User: What surface does this minibinder cover on its target, the bacterial DNA replication and repair protein RecF?

Target: MRVDWLVLGDFRSYHSLDWKPEPGVNILVGPNGAGKTNLLEAVSYLATLRSFRRAPDEALIADDTDAAIIRAGISSDDRERLIEIEIPVKGARRTQVDKQRLRRTSDLLGVLRVVAFLPEDLDLIKRGPAYRRDLLDEIAIQLWPAAYVDQAEFDRALRQRNAFLKSGHRDGTTLDVWDARVAQAGGKVALRRARVVEGMEPLLGDAYREISSSDATTGISYQSSWPSERFVGGSAAEFTDGMLSALRETRGTDYERRVTTTGPQRDEPVLELDGHDARVHGSQGEQRTMALAIKLAAHRLIAEATDSPPVLLLDDVFSELDPKRSSALAGALPGDTQTLVTSARPDEVPVVGVVWSVDGGLLRE

Starting binder, 74 residues: MSKVLEELDEANGEQLLRLHLQYKVDFMDDNPDPDPAVEREVDLAQQTLIEIHDAVEAGDDDRVREIIREFFGR

Expert: The site is a mostly helical surface with adjoining loops, mixing charged, polar and hydrophobic side chains. All structures and binding outcomes here are computed, not measured. Each round is judged against the parent sequence, meaning the best design so far.

User: Round 1 makes L17T in binder helix 2, N31Y in a loop, and P36N and D54Y in helix 3. Would they tighten or loosen the predicted grip?

Expert: The starting binder has no reliable placement, so its contacts are unknown. The substitutions are predicted to loosen the grip and are dropped. The variant cannot be placed reliably either, leaving the cause open.

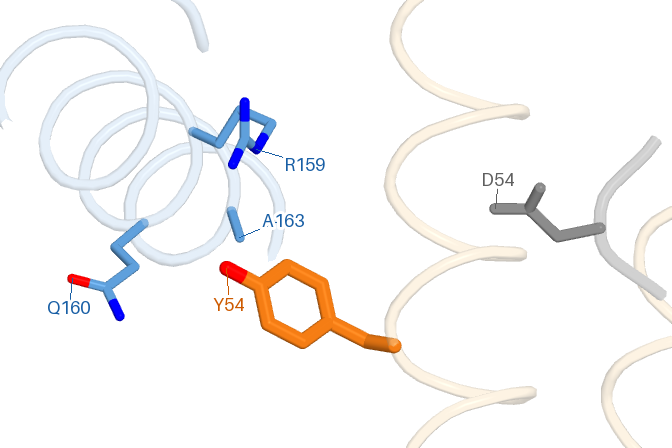
D54Y near target R159, Q160 and A163, with the old binder overlaid on the new pose; the old side chain is gray, the new orange and target residues blue. Only one of the repeated predictions is pictured each time, with dashes for its possible hydrogen bonds; some don't hold up in repeat predictions, and the text doesn't count them.

User: How is predicted binding affected by L21A, in helix 2?

Expert: Negatively, so leucine stays. Alanine removes hydrophobic surface, but neither version docks convincingly enough to show whether that is the reason.

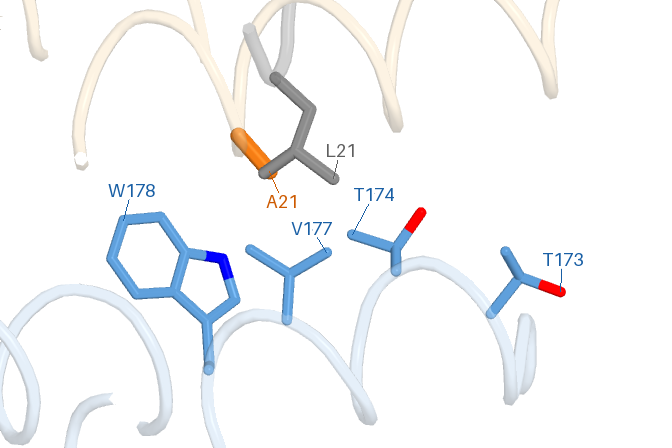
L21A beside target T173, T174, V177 and W178.

User: True or false: M28I, at a helix 2 position with no established contacts, weakens predicted binding.

Expert: False, it is predicted to bind far more strongly and becomes the parent sequence. I28 rests against target R156 and W178. Its compact, branched side chain probably fits there better than flexible methionine, helping the binder settle.

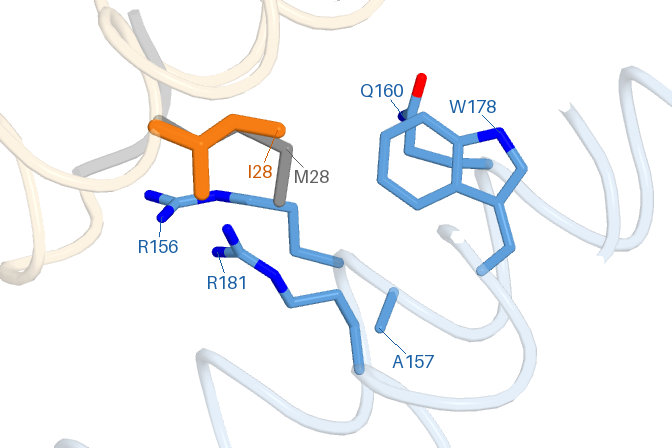
M28I with target R156, A157, Q160, W178 and R181.

User: Round 4 pairs P34F with Q46M. Can you tell me whether predicted binding gets worse or better?

Expert: Binder loop residue P34 touches target Y148 and A152, and its backbone hydrogen-bonds to R93. Q46, in binder helix 3, touches target Q160 and A163 and hydrogen-bonds to the Q160 backbone.

Better, the predictions say, and both are kept. F34 lies against target V149, A152, E153 and R156, and M46 against Q160, F164 and W178. Binder L21 and I50 gain contact with target V177 and F164 respectively, while binder D33 loses target R104 and S106. Added hydrophobic packing plausibly outweighs the lost hydrogen bonds, though neither substitution can be credited alone.

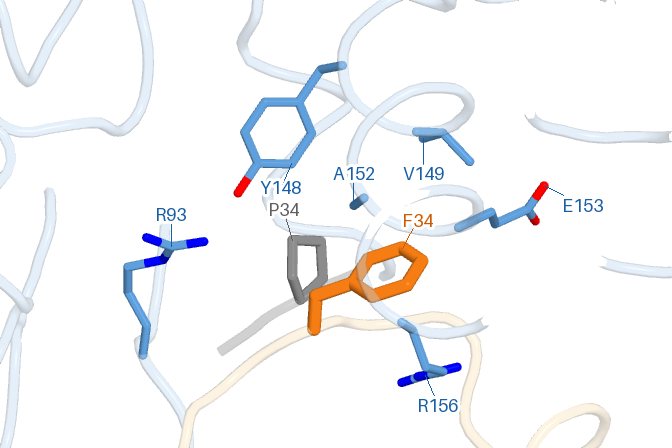
P34F with target R93, Y148, V149, A152, E153 and R156.

User: E70, in binder helix 4, has no lasting target contact. What happens if we go with E70D?

Expert: Predicted binding is roughly unchanged, and E70 stays. Aspartate keeps the charge and likewise makes no lasting contact, which probably explains it.

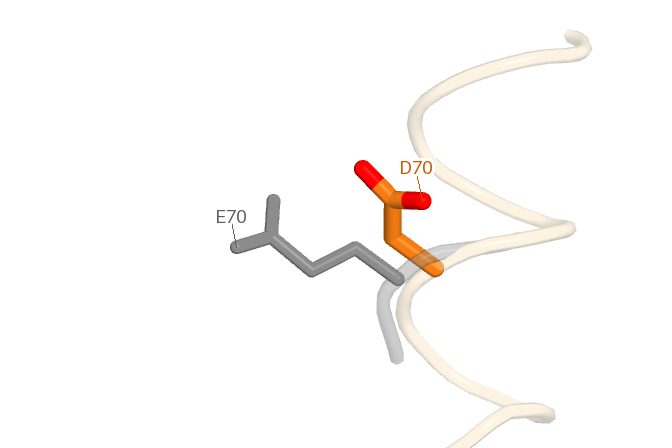
E70D, with no target residue close enough to draw.

User: P36, in binder helix 3, only grazes target E58. Following P36K, how does the binder compare with the parent sequence?

Expert: It is predicted to bind far worse and loses its defined placement, so proline stays. So faint a contact does not explain that. Proline may shape the start of the helix, or lysine may be repelled by nearby target arginines.

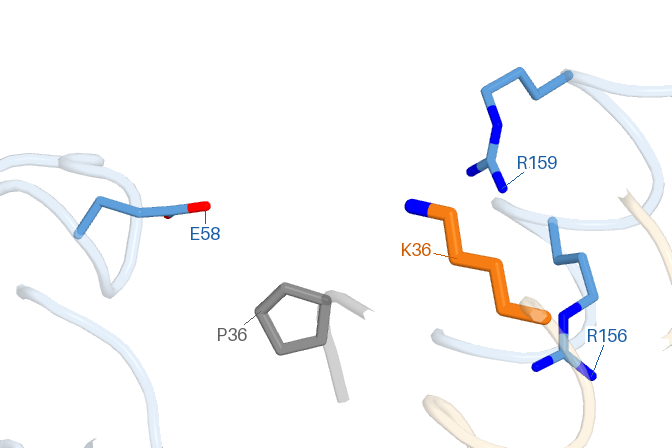
P36K overlaid on the earlier pose, near target E58, R156 and R159.

User: Binder loop residue A11 has no stable target contact. Would A11G tighten or loosen the grip?

Expert: Neither, by prediction, so A11 remains. Glycine also stays off the interface, where its flexibility seems to matter little.

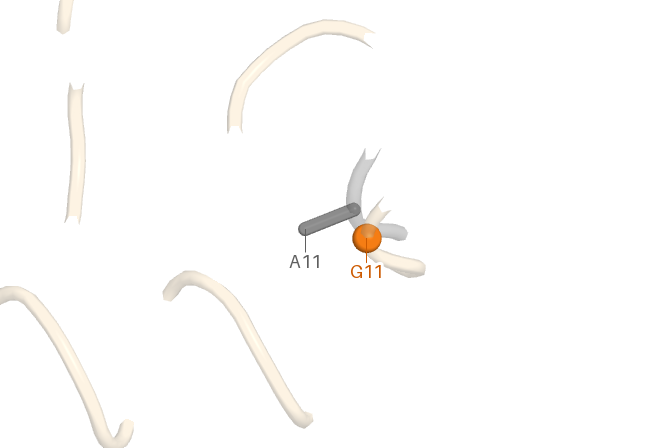
A11G, with no target residue within drawing range.

User: Round 8 combines N12T and D35V in loops, H20F in helix 2 and A37E in helix 3. Binder D35 touches target A92, and A37 touches target G91; the others have no steady partner. How is binding affected?

Expert: Positively, in the prediction, and all four enter the parent sequence. V35 and E37 only brush those same partners, while T12 and F20 make no lasting contact. Binder K24 loses its packing against target Q160, and binder D33 its hydrogen bond to target T105. These contacts do not explain the gain or single out a substitution.

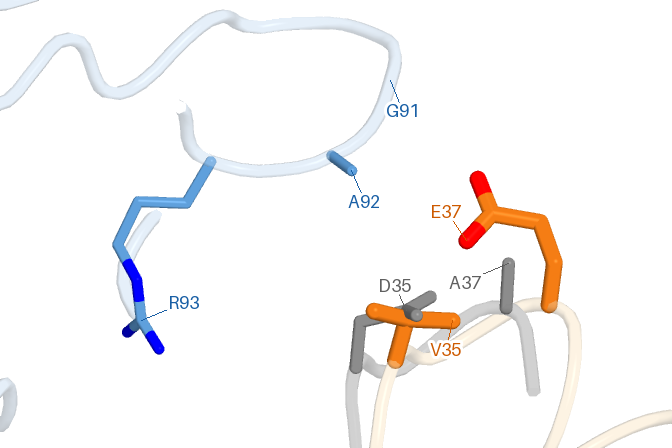
D35V and A37E beside target G91, A92 and R93.

User: Binder F34 now touches target A152, E153 and R156, and M46 touches target Q160, F164 and W178. True or false: F34Y with M46T weakens predicted binding.

Expert: True, the predicted loss is large, and both are discarded. Y34 merely skims target R156, and T46 hydrogen-bonds to target Q160 without reaching the aromatic rings. Binder V42 loses its packing and D43 its bond to target Q160, although binder K24 and N31 gain contacts. Both substitutions add polarity where hydrophobic packing seems preferred, but their effects cannot be separated.

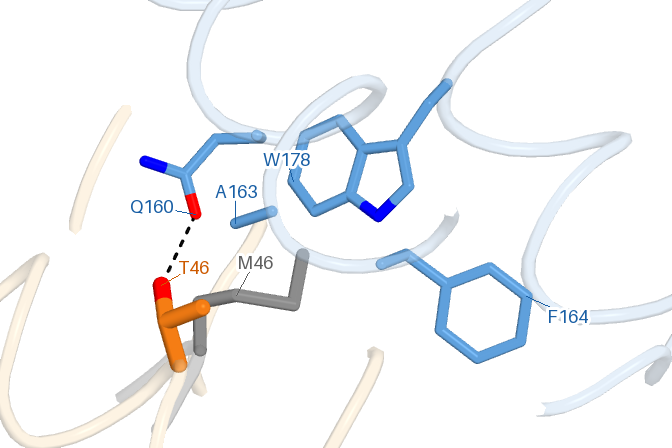
M46T with target Q160, A163, F164 and W178.

User: In binder helix 2, D29 forms a salt bridge with target R181; in helix 3, E39 bridges to target R156 and R159. What happens with D29P plus E39K?

Expert: Predicted binding gets far weaker, with no dependable pose, so both acids stay. Lysine puts positive charge beside arginines, while proline removes an acid and may distort its helix. Either could be responsible.

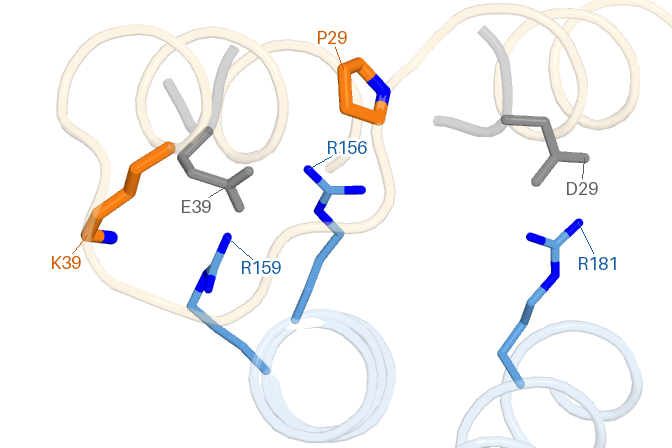
E39K and D29P overlaid on the earlier pose, near target R156, R159 and R181.

User: Binder M46 sits against target Q160, F164 and W178. Following M46I alone, how does the binder compare with the parent sequence?

Expert: It is expected to bind worse, so methionine stays. I46 touches target Q160 and A163 but misses both rings. Binder I28 also loses target R156, and binder H53 its packing against target D171. Hydrophobicity alone seems insufficient: methionine's long, unbranched reach probably matters too.

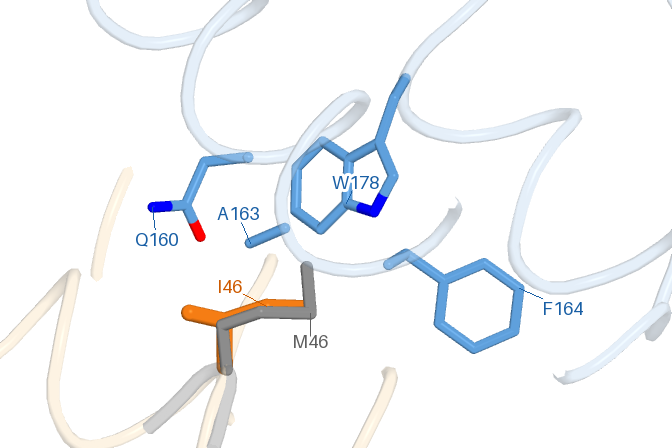
M46I with target Q160, A163, F164 and W178.

User: D54, in binder helix 3, hydrogen-bonds to target H169. Would D54S tighten or loosen the grip?

Expert: Likely neither, as modelled, and D54 is retained. Serine keeps the bond, suggesting that charge is unnecessary here. Target H169 gains a hydrogen bond from the backbone of binder I50 and loses packing from binder E57.

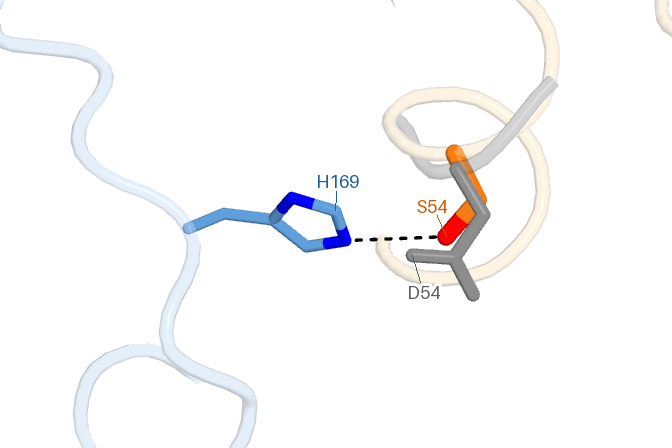
D54S beside target H169.

User: Binder loop residue D33 lightly contacts target R103, R104 and R156. How is binding affected by D33N?

Expert: It isn't much, by prediction, and the parent sequence stands. Asparagine brushes the same arginines, so the charge probably contributes little at such a glancing contact.

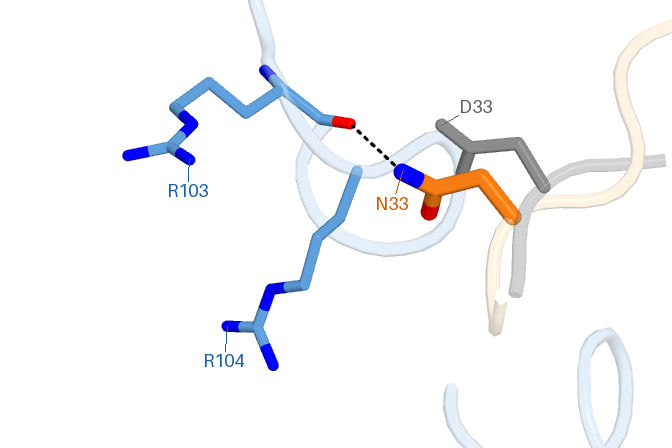
D33N near target R103 and R104.

User: Round 14 makes F34P, M46Q, I50F and D54S. Can you tell me whether predicted binding gets worse or better?

Expert: Beforehand, binder F34 covers target A152, E153 and R156; M46 meets target Q160, F164 and W178; I50 touches target F164 and S167; and D54 bonds to target H169.

Worse, in the prediction, so none is kept. P34 retains only target A152, Q46 touches only A163, and S54 hardly reaches H169. F50 spreads over target A163, F164, S167 and H169, with a backbone hydrogen bond to the last. Binder N31 and D33 gain hydrogen bonds, but V42 loses its packing and D43 its bond to target Q160. Undoing round 4 is a plausible cause, although the effect of I50F is not isolated.

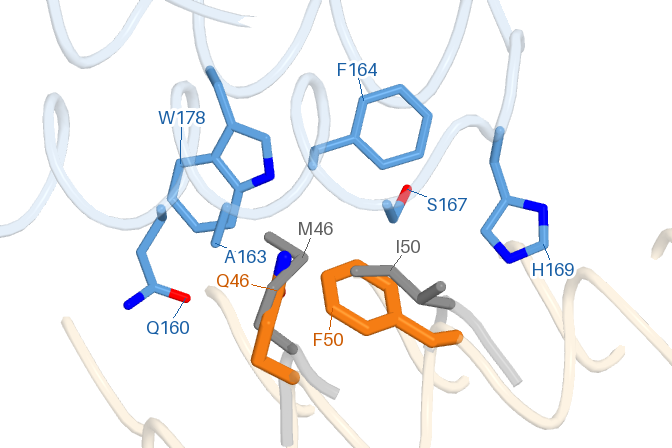
I50F and M46Q with target Q160, A163, F164, S167, H169 and W178.

User: Binder E39 pairs with target R156 and R159. True or false: E39D weakens predicted binding.

Expert: False; computed binding barely shifts, and E39 stays. Aspartate preserves the salt bridges, though binder I28 loses contact with target R156. Charge apparently matters more than length here.

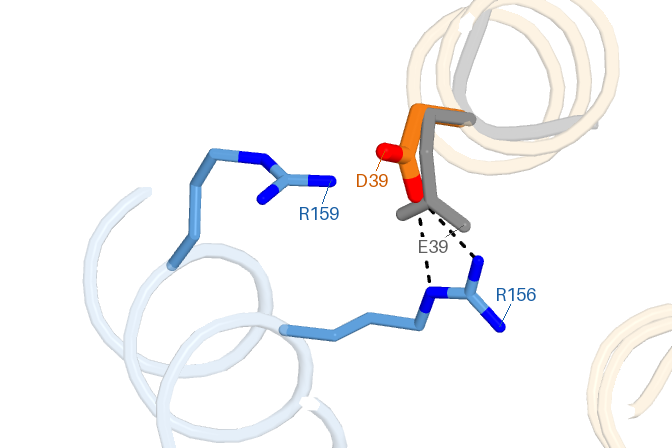
E39D with target R156 and R159.

User: Binder D29 and E39 form salt bridges, to target R181 and to target R156 and R159 respectively. What happens if we go with D29N and E39Y?

Expert: Predicted binding gets much weaker, no reliable placement remains, and the pair is dropped. With neither proline nor a positive charge introduced, losing the acids is the likeliest cause, though tyrosine's bulk may contribute and each position's share is unknown.

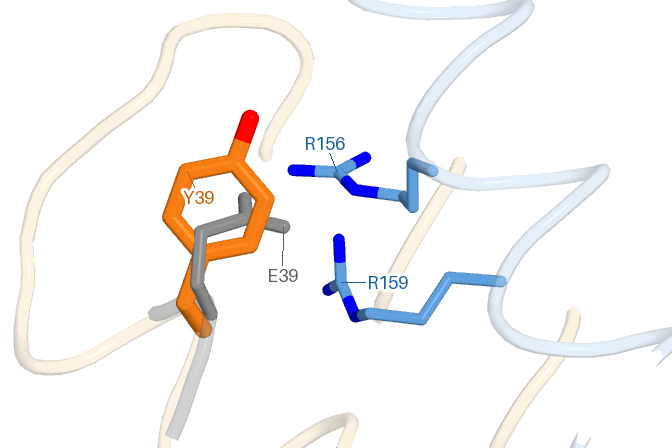
E39Y overlaid on the earlier pose, near target R156 and R159.

User: D43, in binder helix 3, makes a salt bridge with target R159 and a hydrogen bond to Q160. Following D43W, how does the binder compare with the parent sequence?

Expert: It is predicted to bind far worse and no longer docks convincingly, so D43 stays. Tryptophan cannot supply the salt bridge and is probably too bulky for this polar spot.

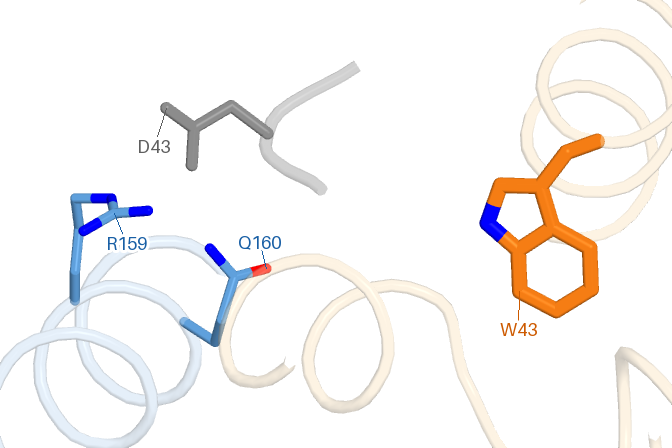
D43W overlaid on the earlier pose, near target R159 and Q160.

User: Which design comes out best overall?

Expert: The round 8 design, predicted to bind far better than the start. It carries N12T, H20F, M28I, P34F, D35V, A37E and Q46M.

Final binder: MSKVLEELDEATGEQLLRLFLQYKVDFIDDNPDFVPEVEREVDLAMQTLIEIHDAVEAGDDDRVREIIREFFGR

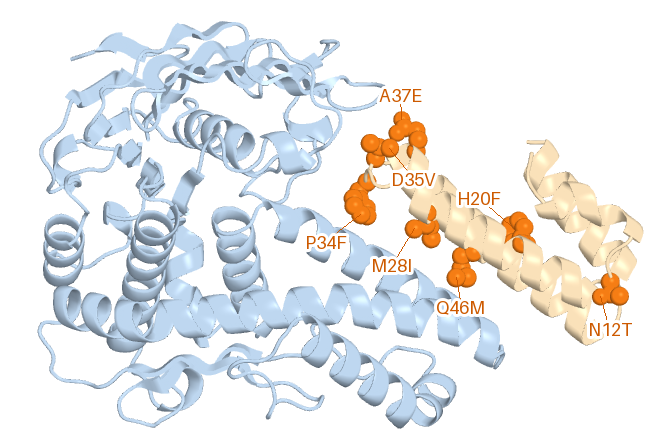
The final complex, with the target pale blue, the binder pale orange and side chains that differ from the start as orange spheres.

User: What does this target want from a binder?

Expert: The predictions favor hydrophobic packing flanked by acids. Isoleucine at binder position 28, against target R156 and W178, gives the clearest single gain. Methionine at 46 reaches target F164 and W178. Phenylalanine at 34 covers target A152, E153 and R156, though it is only ever varied alongside position 46. Binder L21, V42 and I50 extend the packing.

Binder acids at 29, 39 and 43 meet the target's arginines: D29 pairs with R181, E39 with R156 and R159, and D43 with R159. Either acid serves at 39. Binder R18, H53, D54 and E57 add polar contacts around target H169, D171 and T174, with serine tolerated at 54.

The predictions disfavor removing the acids at binder positions 29 and 39 together, tryptophan at 43, shorter or polar side chains at 46, lysine in place of P36, and alanine at 21. Small substitutions away from the interface or at its fringe, as at 11, 33 and 70, make little predicted difference.